# Reshaping a nanobody against a Salinicola DUF1654 protein

The starting design is a 113-residue nanobody set against a largely helical surface of its target, a DUF1654 domain-containing protein from Salinicola. Every structure and binding outcome here is a computed prediction, with nothing measured.

Target sequence: MILAFPSPYERLSRRVSRAIQATVQHRRQQLVIVRQPGETQDDWSRLMTRLAREAAMSVISITADDVLLSWRAQATESA

Starting nanobody: QVQLQESGGGLVQPGGSLRLSCAASGTSFSNVIMGWYRQAPGKERELVASIAYRGPTKYAESVEGRFTISRDNVKNTLYLQMNSLKPEDTAMYYCRDFFTPSWGQGTQVTVSS

The two are predicted to dock like this:
């Protein structure tokens, strides 16, 4: 039995996940993330599209390689 | 690393309600984006609802107004309150961290007319 290694897309996805987790740990609700060498435009676009469609967050393209992610809580709904 | 276990499914009549739970087990749990997904026989898995840490929610159009996602970060538990259930809601329901590629066993919801 051979353990599956993460695909380039899975590695990208994990990197973005870790960046979001670190942002939350520092009590922030947004971050700019930059596509790295070795991450294809297709994988990048696929992940950003999935975030925009499925995640409860704003996904704002700054450049082809830079994206602002924001997940602010609604300020007064919990009161 | 975090293991998720779904529960609360069952057989219910149209118009009924169910509350699904998703319990995290293991060490401390910091998943920022969690979601409920479902898969009916012969269909692809689809998003039902998602929730961000301390934040906004998002729903599939087919369930908006009927389903409510919530989370308890102290208990590390994700919930899905399902009201006004319809036969088309029949599916296996899964909770998931947005970024985790693996799926749990799921919990079956059957709405029988």

Residues are numbered sequentially along each chain, without an antibody numbering scheme.

All three binding loops reach the target. In CDR3, Phe99 lies against target Ser13, Val16, Ser17 and Ile20, while Phe98 meets target Arg50, Leu51, Glu54 and Ala55. In CDR1, Val32 touches target Ile20, Gln21, Val24 and Trp71. CDR2 hydrogen-bonds to the target's backbone through Ser50 and Lys58, and framework residues Tyr37 and Leu47 rest against target Glu54.

Each step alters the parent, meaning the best design so far. Its substitutions are carried forward only if the result improves on that parent.

## Step 1: Ser30 to Thr, Gly55 to Asn

The predicted outcome for Ser30 to Thr with Gly55 to Asn, relative to the parent, is a wash. Both sit at the fringe of the interface. Position 30 grazes target Gln21 before and after, and position 55 stays in light contact around target Arg72, so there seems little to gain or lose.

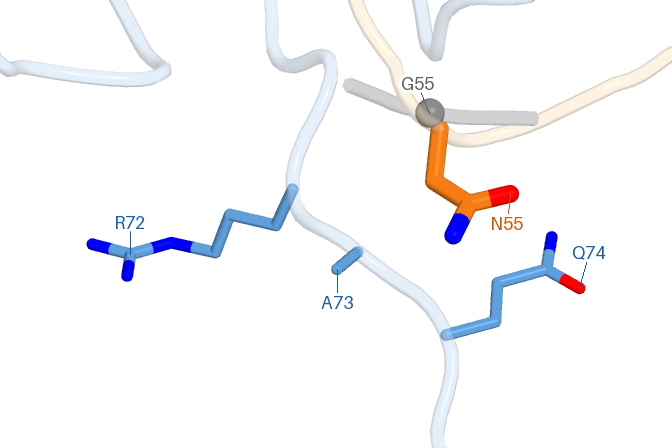
Gly55 to Asn, with the old residue in gray, the new in orange and target Arg72, Ala73 and Gln74 in blue. Dashes in these pictures mark polar contacts in a single prediction; a bond that most other predictions lack is treated as absent in the text.

## Step 2: Phe29 to Ser, Pro56 to Ser

Next come Phe29 to Ser and Pro56 to Ser, and predicted binding improves. In CDR1, Phe29 has no lasting contact, whereas Ser29 hydrogen-bonds to target Gln21. In CDR2, Pro56 simply rests against target Ala56 and Trp71, while Ser56 hydrogen-bonds to the backbone of both.

The bond to target Trp71 runs backbone to backbone, which removing proline may favor by freeing an amide NH and relaxing the loop. Either substitution could supply the gain, and both enter the new parent.

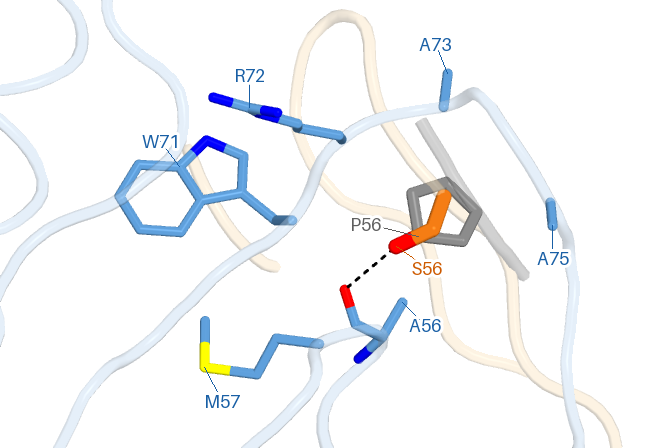
Pro56 to Ser beside target Ala56, Met57 and Trp71.

## Step 3: Lys58 to Gln, Phe99 to His

The binder bearing Lys58 to Gln and Phe99 to His is predicted to stick far worse than the parent. It has no reliable placement on the target, so its contacts are unknown. Histidine may be too polar for the patch around target Val16 and Ile20, though replacing Lys58, which leans on target Ala56, could also matter.

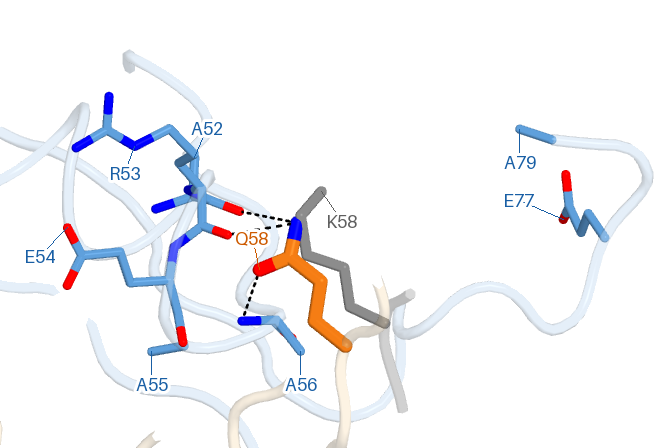
Lys58 to Gln near target Ala52 through Ala56.

## Step 4: Tyr53 to Trp, Ser56 to Leu

With Tyr53 to Trp and Ser56 to Leu, the binder is a weaker predicted hit than the parent. Either aromatic ring at 53 touches target Val24. Leu56 stays against target Ala56 and Trp71 but lacks serine's hydrogen bonds, and binder Arg54 loses its backbone bond to target Gln29. Those missing bonds plausibly explain the decline.

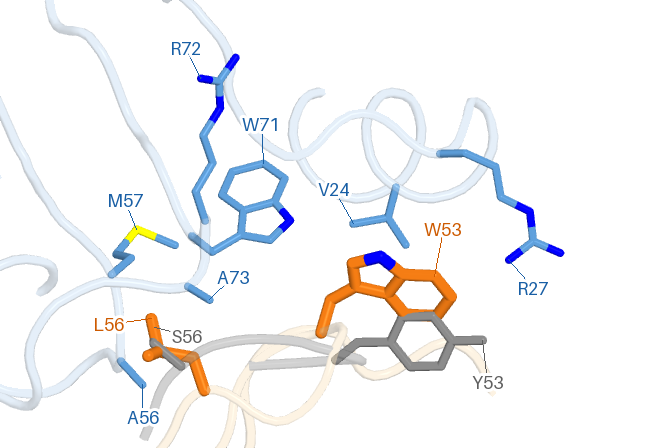
Tyr53 to Trp and Ser56 to Leu, with target Val24, Ala56 and Trp71.

## Step 5: Ala52 to Asp, Phe99 to Arg

The form with Ala52 to Asp and Phe99 to Arg is expected to grip far less tightly, and its position is uncertain. In the parent, Ala52 touches target Trp71 and Phe99 covers target Val16 and Ile20. Both substitutions bring charge to largely nonpolar surfaces, where shedding water is probably costly.

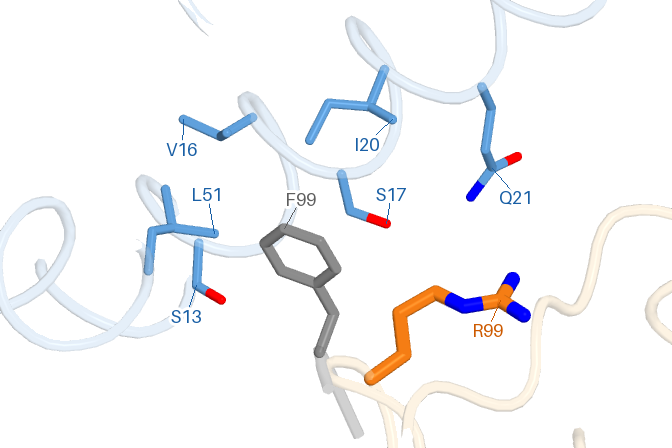
Phe99 to Arg, overlaid on the parent's pose, near target Val16, Ser17 and Ile20.

## Step 6: Gly55 to Met, Phe98 to Glu

Carrying Gly55 to Met and Phe98 to Glu, the nanobody is predicted to bind far worse, with no dependable bound arrangement. Gly55 is peripheral, but Phe98 nestles against target Arg50, Leu51 and Glu54. Glutamate removes that aromatic surface and might repel target Glu54, despite the positive arginine nearby.

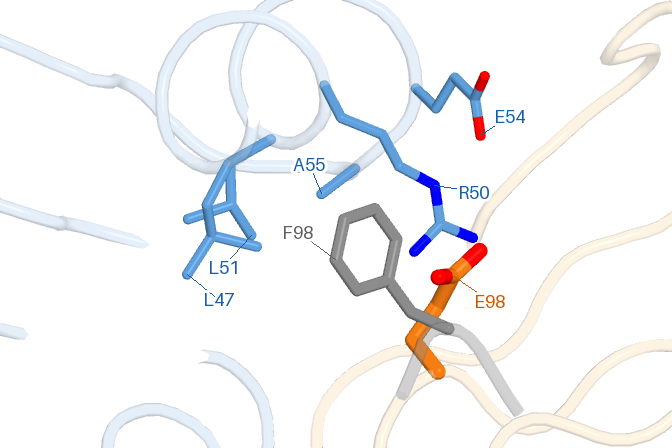
Phe98 to Glu, overlaid on the parent's pose, among target Arg50, Leu51 and Glu54.

## Step 7: Ser50 to His, Tyr53 to Pro

The computed outcome for Ser50 to His with Tyr53 to Pro is a large loss. His50 keeps serine's hydrogen bond to the backbone of target Glu54, and Pro53 still reaches target Val24. However, binder positions 50 and 56 both stop bonding to target Ala56, and Val32 leaves target Ile20. Extra bulk or a stiffer CDR2 may be shifting the fit.

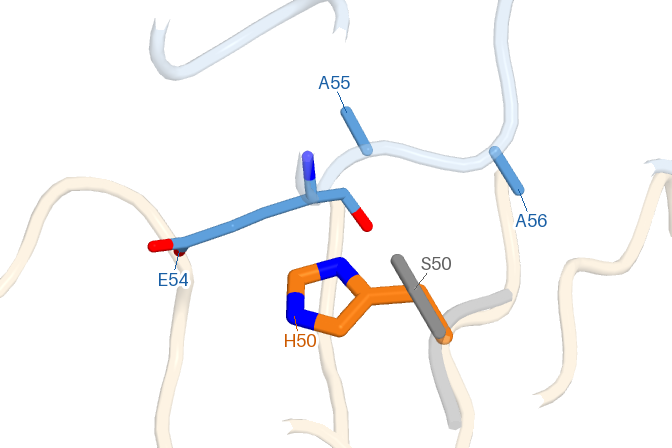
Ser50 to His against target Glu54, Ala55 and Ala56.

## Step 8: Tyr59 to Leu, Phe98 to Trp

Here the substitutions are Tyr59 to Leu and Phe98 to Trp, and modelled binding worsens sharply. No trustworthy complex emerges. Tyr59 only brushes target Ser78, so suspicion falls on position 98, where tryptophan may be too large for the space beside target Leu51. The pairing leaves that unproven.

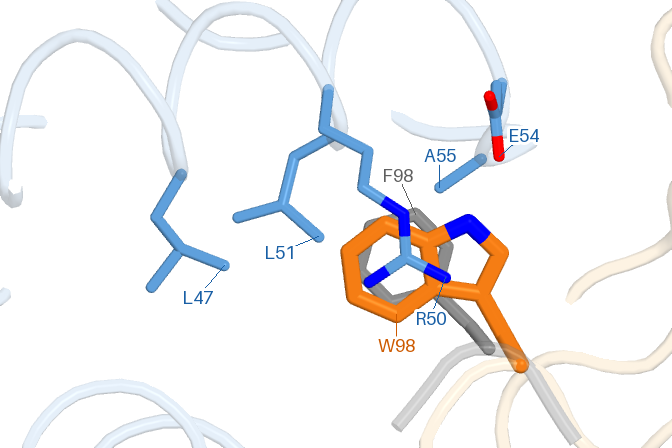
Phe98 to Trp beside target Leu47, Arg50 and Leu51.

## Step 9: Val32 to Met, Ser56 to Tyr

The binder bearing Val32 to Met and Ser56 to Tyr is expected to stick less well than the parent. Met32 keeps target Gln21 but gives up Ile20 and Val24 on the same helix. Tyr56 bonds to the backbone of target Trp71 and reaches target Gln74, yet loses the bond to target Ala56. The larger side chains seem to gain reach at the expense of fit.

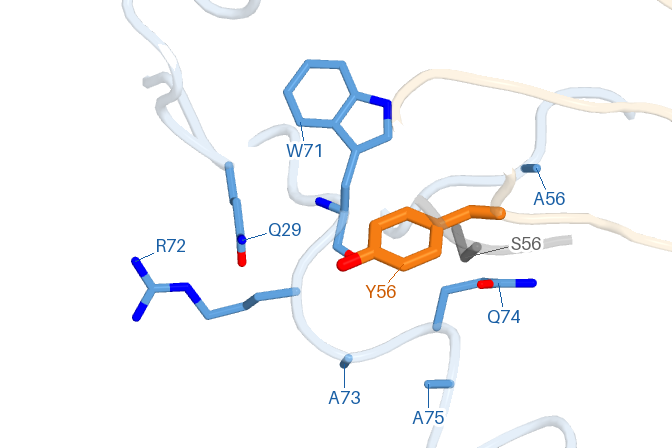
Ser56 to Tyr with target Ala56, Trp71 and Gln74.

## Step 10: Lys58 to Tyr, Phe98 to Tyr

With Lys58 to Tyr and Phe98 to Tyr, the binder is a far weaker predicted hit and cannot be placed with confidence. Position 98 gains only a hydroxyl, which may be hard to accommodate near target Leu51. Equally, a rigid ring at 58 may fit poorly where lysine lies along target Ala56.

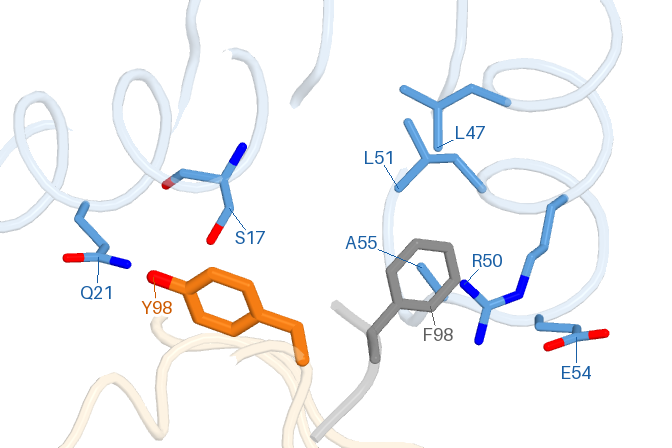
Phe98 to Tyr, overlaid on the parent's pose, near target Leu47, Arg50 and Leu51.

## Step 11: Ser29 to His, Ser50 to Arg

The form with Ser29 to His and Ser50 to Arg is modelled as gripping far less tightly, without a well-defined pose. Both serines make hydrogen bonds in the parent, Ser29 to target Gln21 and Ser50 to the backbone of target Glu54 and Ala56. So close to the target's main chain, arginine probably lacks room.

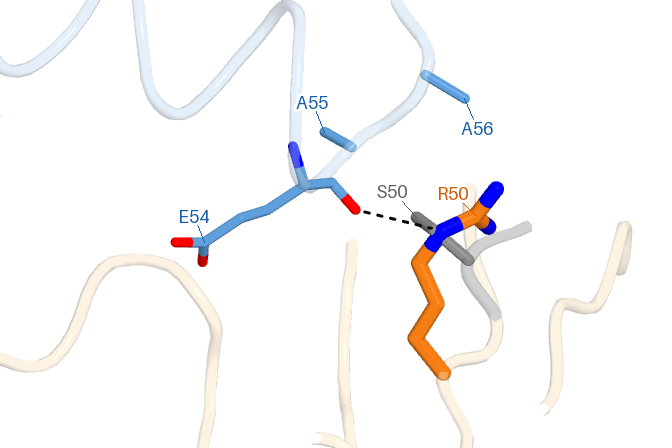
Ser50 to Arg beside target Glu54, Ala55 and Ala56.

## Step 12: Ser50 to Thr, Phe99 to Leu

Carrying Ser50 to Thr and Phe99 to Leu, the nanobody is predicted to bind far worse, and its placement is unresolved. Both changes are conservative, since threonine keeps the hydroxyl and leucine stays hydrophobic. This suggests that shape matters at one or both sites, whether beside target Glu54 or over target Ile20.

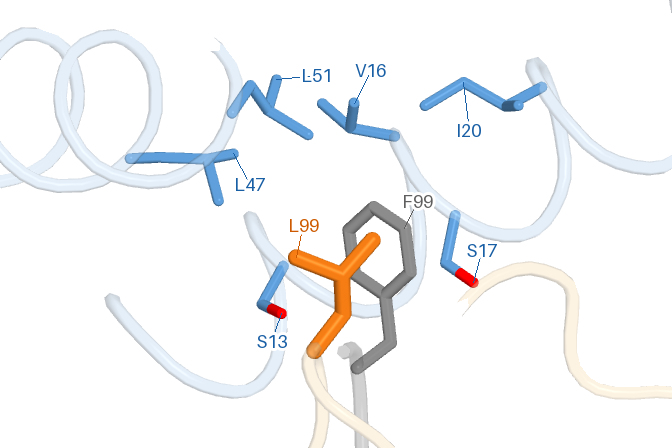
Phe99 to Leu facing target Ser13, Val16, Ser17 and Ile20.

## Step 13: Ser29 to Asn, Phe99 to Ser

For Ser29 to Asn with Phe99 to Ser, the predicted result is a heavy loss, with no convincing complex. Asparagine could in principle still bond to target Gln21. Serine cannot cover target Val16 and Ile20 as a phenyl ring does, making position 99 the likelier cause.

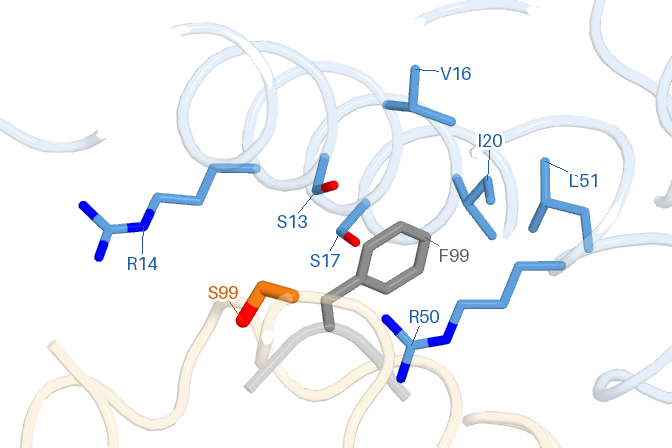
Phe99 to Ser opposite target Ser13, Val16 and Ile20.

## Step 14: Val32 to Asn, Gly55 to Asn

This step pairs Val32 to Asn with Gly55 to Asn, and computed binding worsens. Asn32 loses target Ile20 and Val24 and only skims target Gln21, while several CDR2 contacts rearrange. Asn55 remains peripheral and is tolerated in step 1, which points toward the loss of valine's hydrophobic contact.

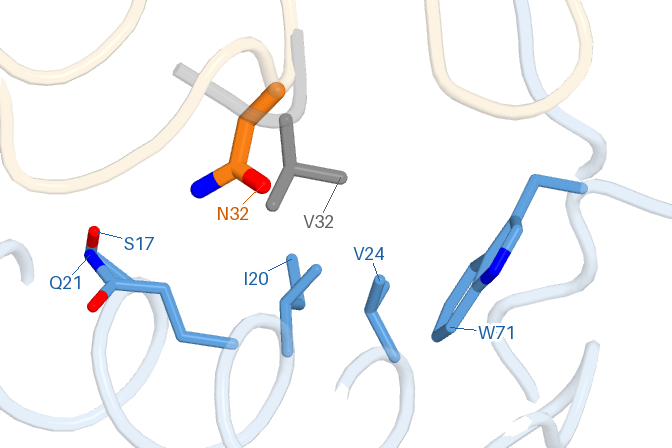
Val32 to Asn near target Ile20, Gln21 and Val24.

## Step 15: Val32 to Thr, Thr57 to Leu

The binder bearing Val32 to Thr and Thr57 to Leu is predicted to stick worse than the parent. Position 57 makes only glancing contact either way. Threonine is nearly valine's shape, yet Thr32 also lets go of target Ile20 and Val24, suggesting that this spot needs a nonpolar surface as well as a suitable size.

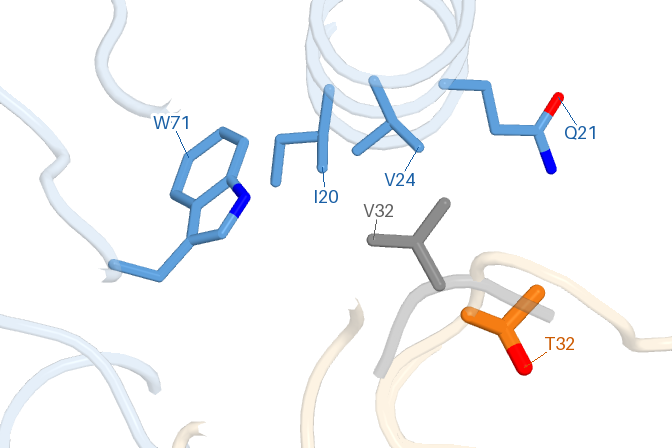
Val32 to Thr with target Ile20, Gln21, Val24 and Trp71.

## Step 16: Ile33 to Pro, Ser50 to Gln

With Ile33 to Pro and Ser50 to Gln, the binder is a much weaker computed hit and has no credible pose. In the parent, Ile33 touches target Ala55 and Met57, and Ser50 bonds to the same stretch. Proline could distort the binder's backbone, while glutamine may crowd the target's loop.

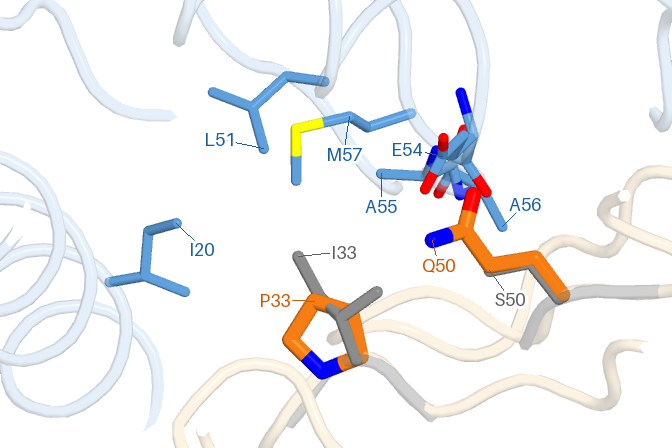
Ile33 to Pro and Ser50 to Gln, overlaid on the parent's pose, near target Glu54 through Met57.

## Step 17: Thr57 to Asn, Lys58 to Val

The form with Thr57 to Asn and Lys58 to Val is expected to hold the target far less tightly. Asn57 makes no persistent contact, while Val58 keeps target Ala56 and adds target Ala55. Nearby, however, binder Ser50 and Ser56 both lose their hydrogen bonds to target Ala56. The cost may therefore come indirectly, through how CDR2 sits.

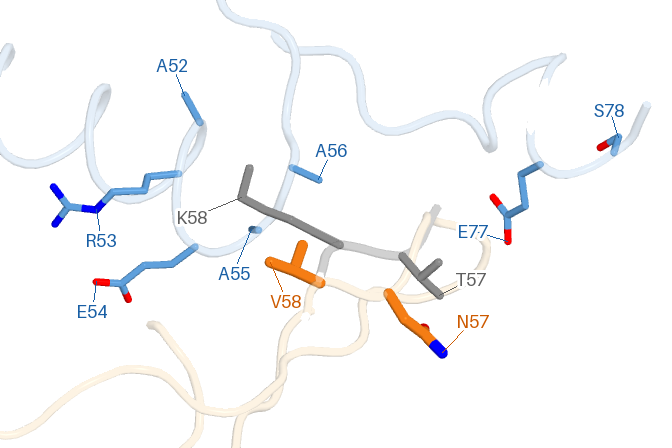
Thr57 to Asn and Lys58 to Val beside target Ala52 through Ala56.

## Step 18: Ala52 to Ile, Thr100 to Arg

Carrying Ala52 to Ile and Thr100 to Arg, the nanobody is predicted to bind better and becomes the parent. Where alanine touches only target Trp71, Ile52 also reaches target Ala56 and Met57. Binder Ser30 gains a hydrogen bond to target Gln21, and Lys58 gains one to the backbone of target Arg53. In exchange, Ile33 leaves target Met57, and Ser50 loses target Ala55 and its bond to target Ala56.

Fuller hydrophobic packing at 52 is a plausible explanation. Position 100 has no stable contact before or after, although an indirect contribution remains possible.

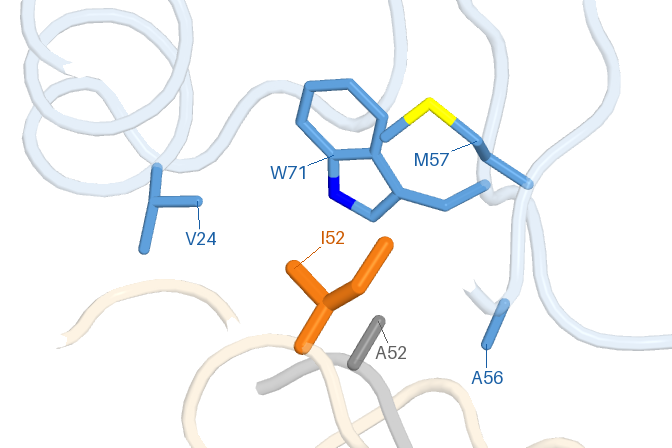
Ala52 to Ile among target Val24, Ala56, Met57 and Trp71.

## Step 19: Ser28 to Ile, Val32 to Pro

The predicted outcome for Ser28 to Ile with Val32 to Pro is about even, so the parent stays. Neither residue at 28 engages the target. Pro32 trades target Gln21 and Val24 for Ser17 but keeps target Ile20. Methionine, asparagine and threonine all lose that contact, which may explain why compact, nonpolar proline is tolerated.

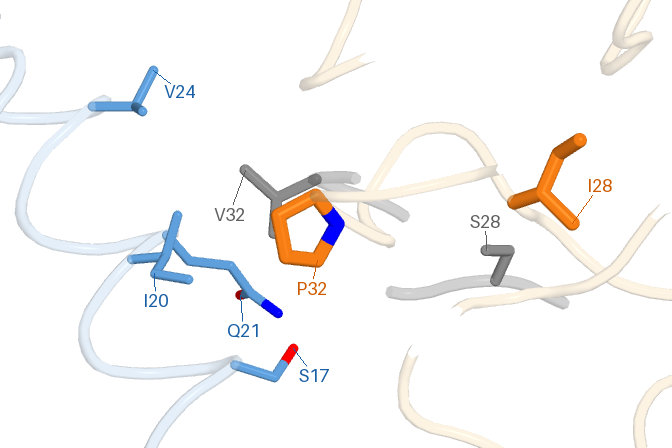
Ser28 to Ile and Val32 to Pro, with target Ser17, Ile20, Gln21 and Val24.

## The final design

The best design comes from step 18 and carries Phe29 to Ser, Ala52 to Ile, Pro56 to Ser and Thr100 to Arg. It is predicted to bind far better than the start, with a confidently modelled interface.

Final nanobody: QVQLQESGGGLVQPGGSLRLSCAASGTSSSNVIMGWYRQAPGKERELVASIIYRGSTKYAESVEGRFTISRDNVKNTLYLQMNSLKPEDTAMYYCRDFFRPSWGQGTQVTVSS

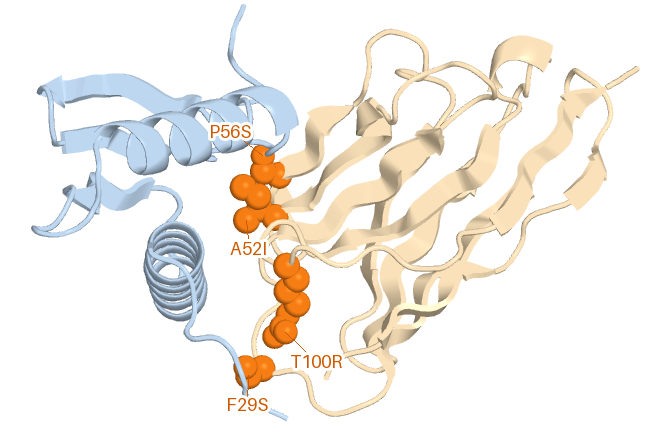
The final complex, with the target in pale blue, the binder in pale orange and side chains that differ from the start as orange spheres.

## What this target wants from a binder

The predictions favor hydrophobic cover for the target's helices, with binder Phe98 against target Arg50, Leu51 and Glu54, and Phe99 over target Val16 and Ile20. Every variant replacing either ring fares far worse, though always alongside another substitution. Binder position 32 appears to need a compact nonpolar residue that reaches target Ile20, and isoleucine suits position 52 beside target Met57 and Trp71.

Along the target's exposed backbone, the predictions favor small hydrogen-bonding residues: Ser50 at target Glu54 and Ser56 at target Ala56. Lys58 adds longer-reaching bonds to the backbone of target Ala52 and Arg53. Framework Tyr37 and Leu47 also contact target Glu54, but no step tests them.

The changes to avoid, on these predictions, are extra bulk at binder positions 50 and 56, polar or long side chains at 32, charge on the hydrophobic patches, and replacement of Lys58 or either CDR3 phenylalanine.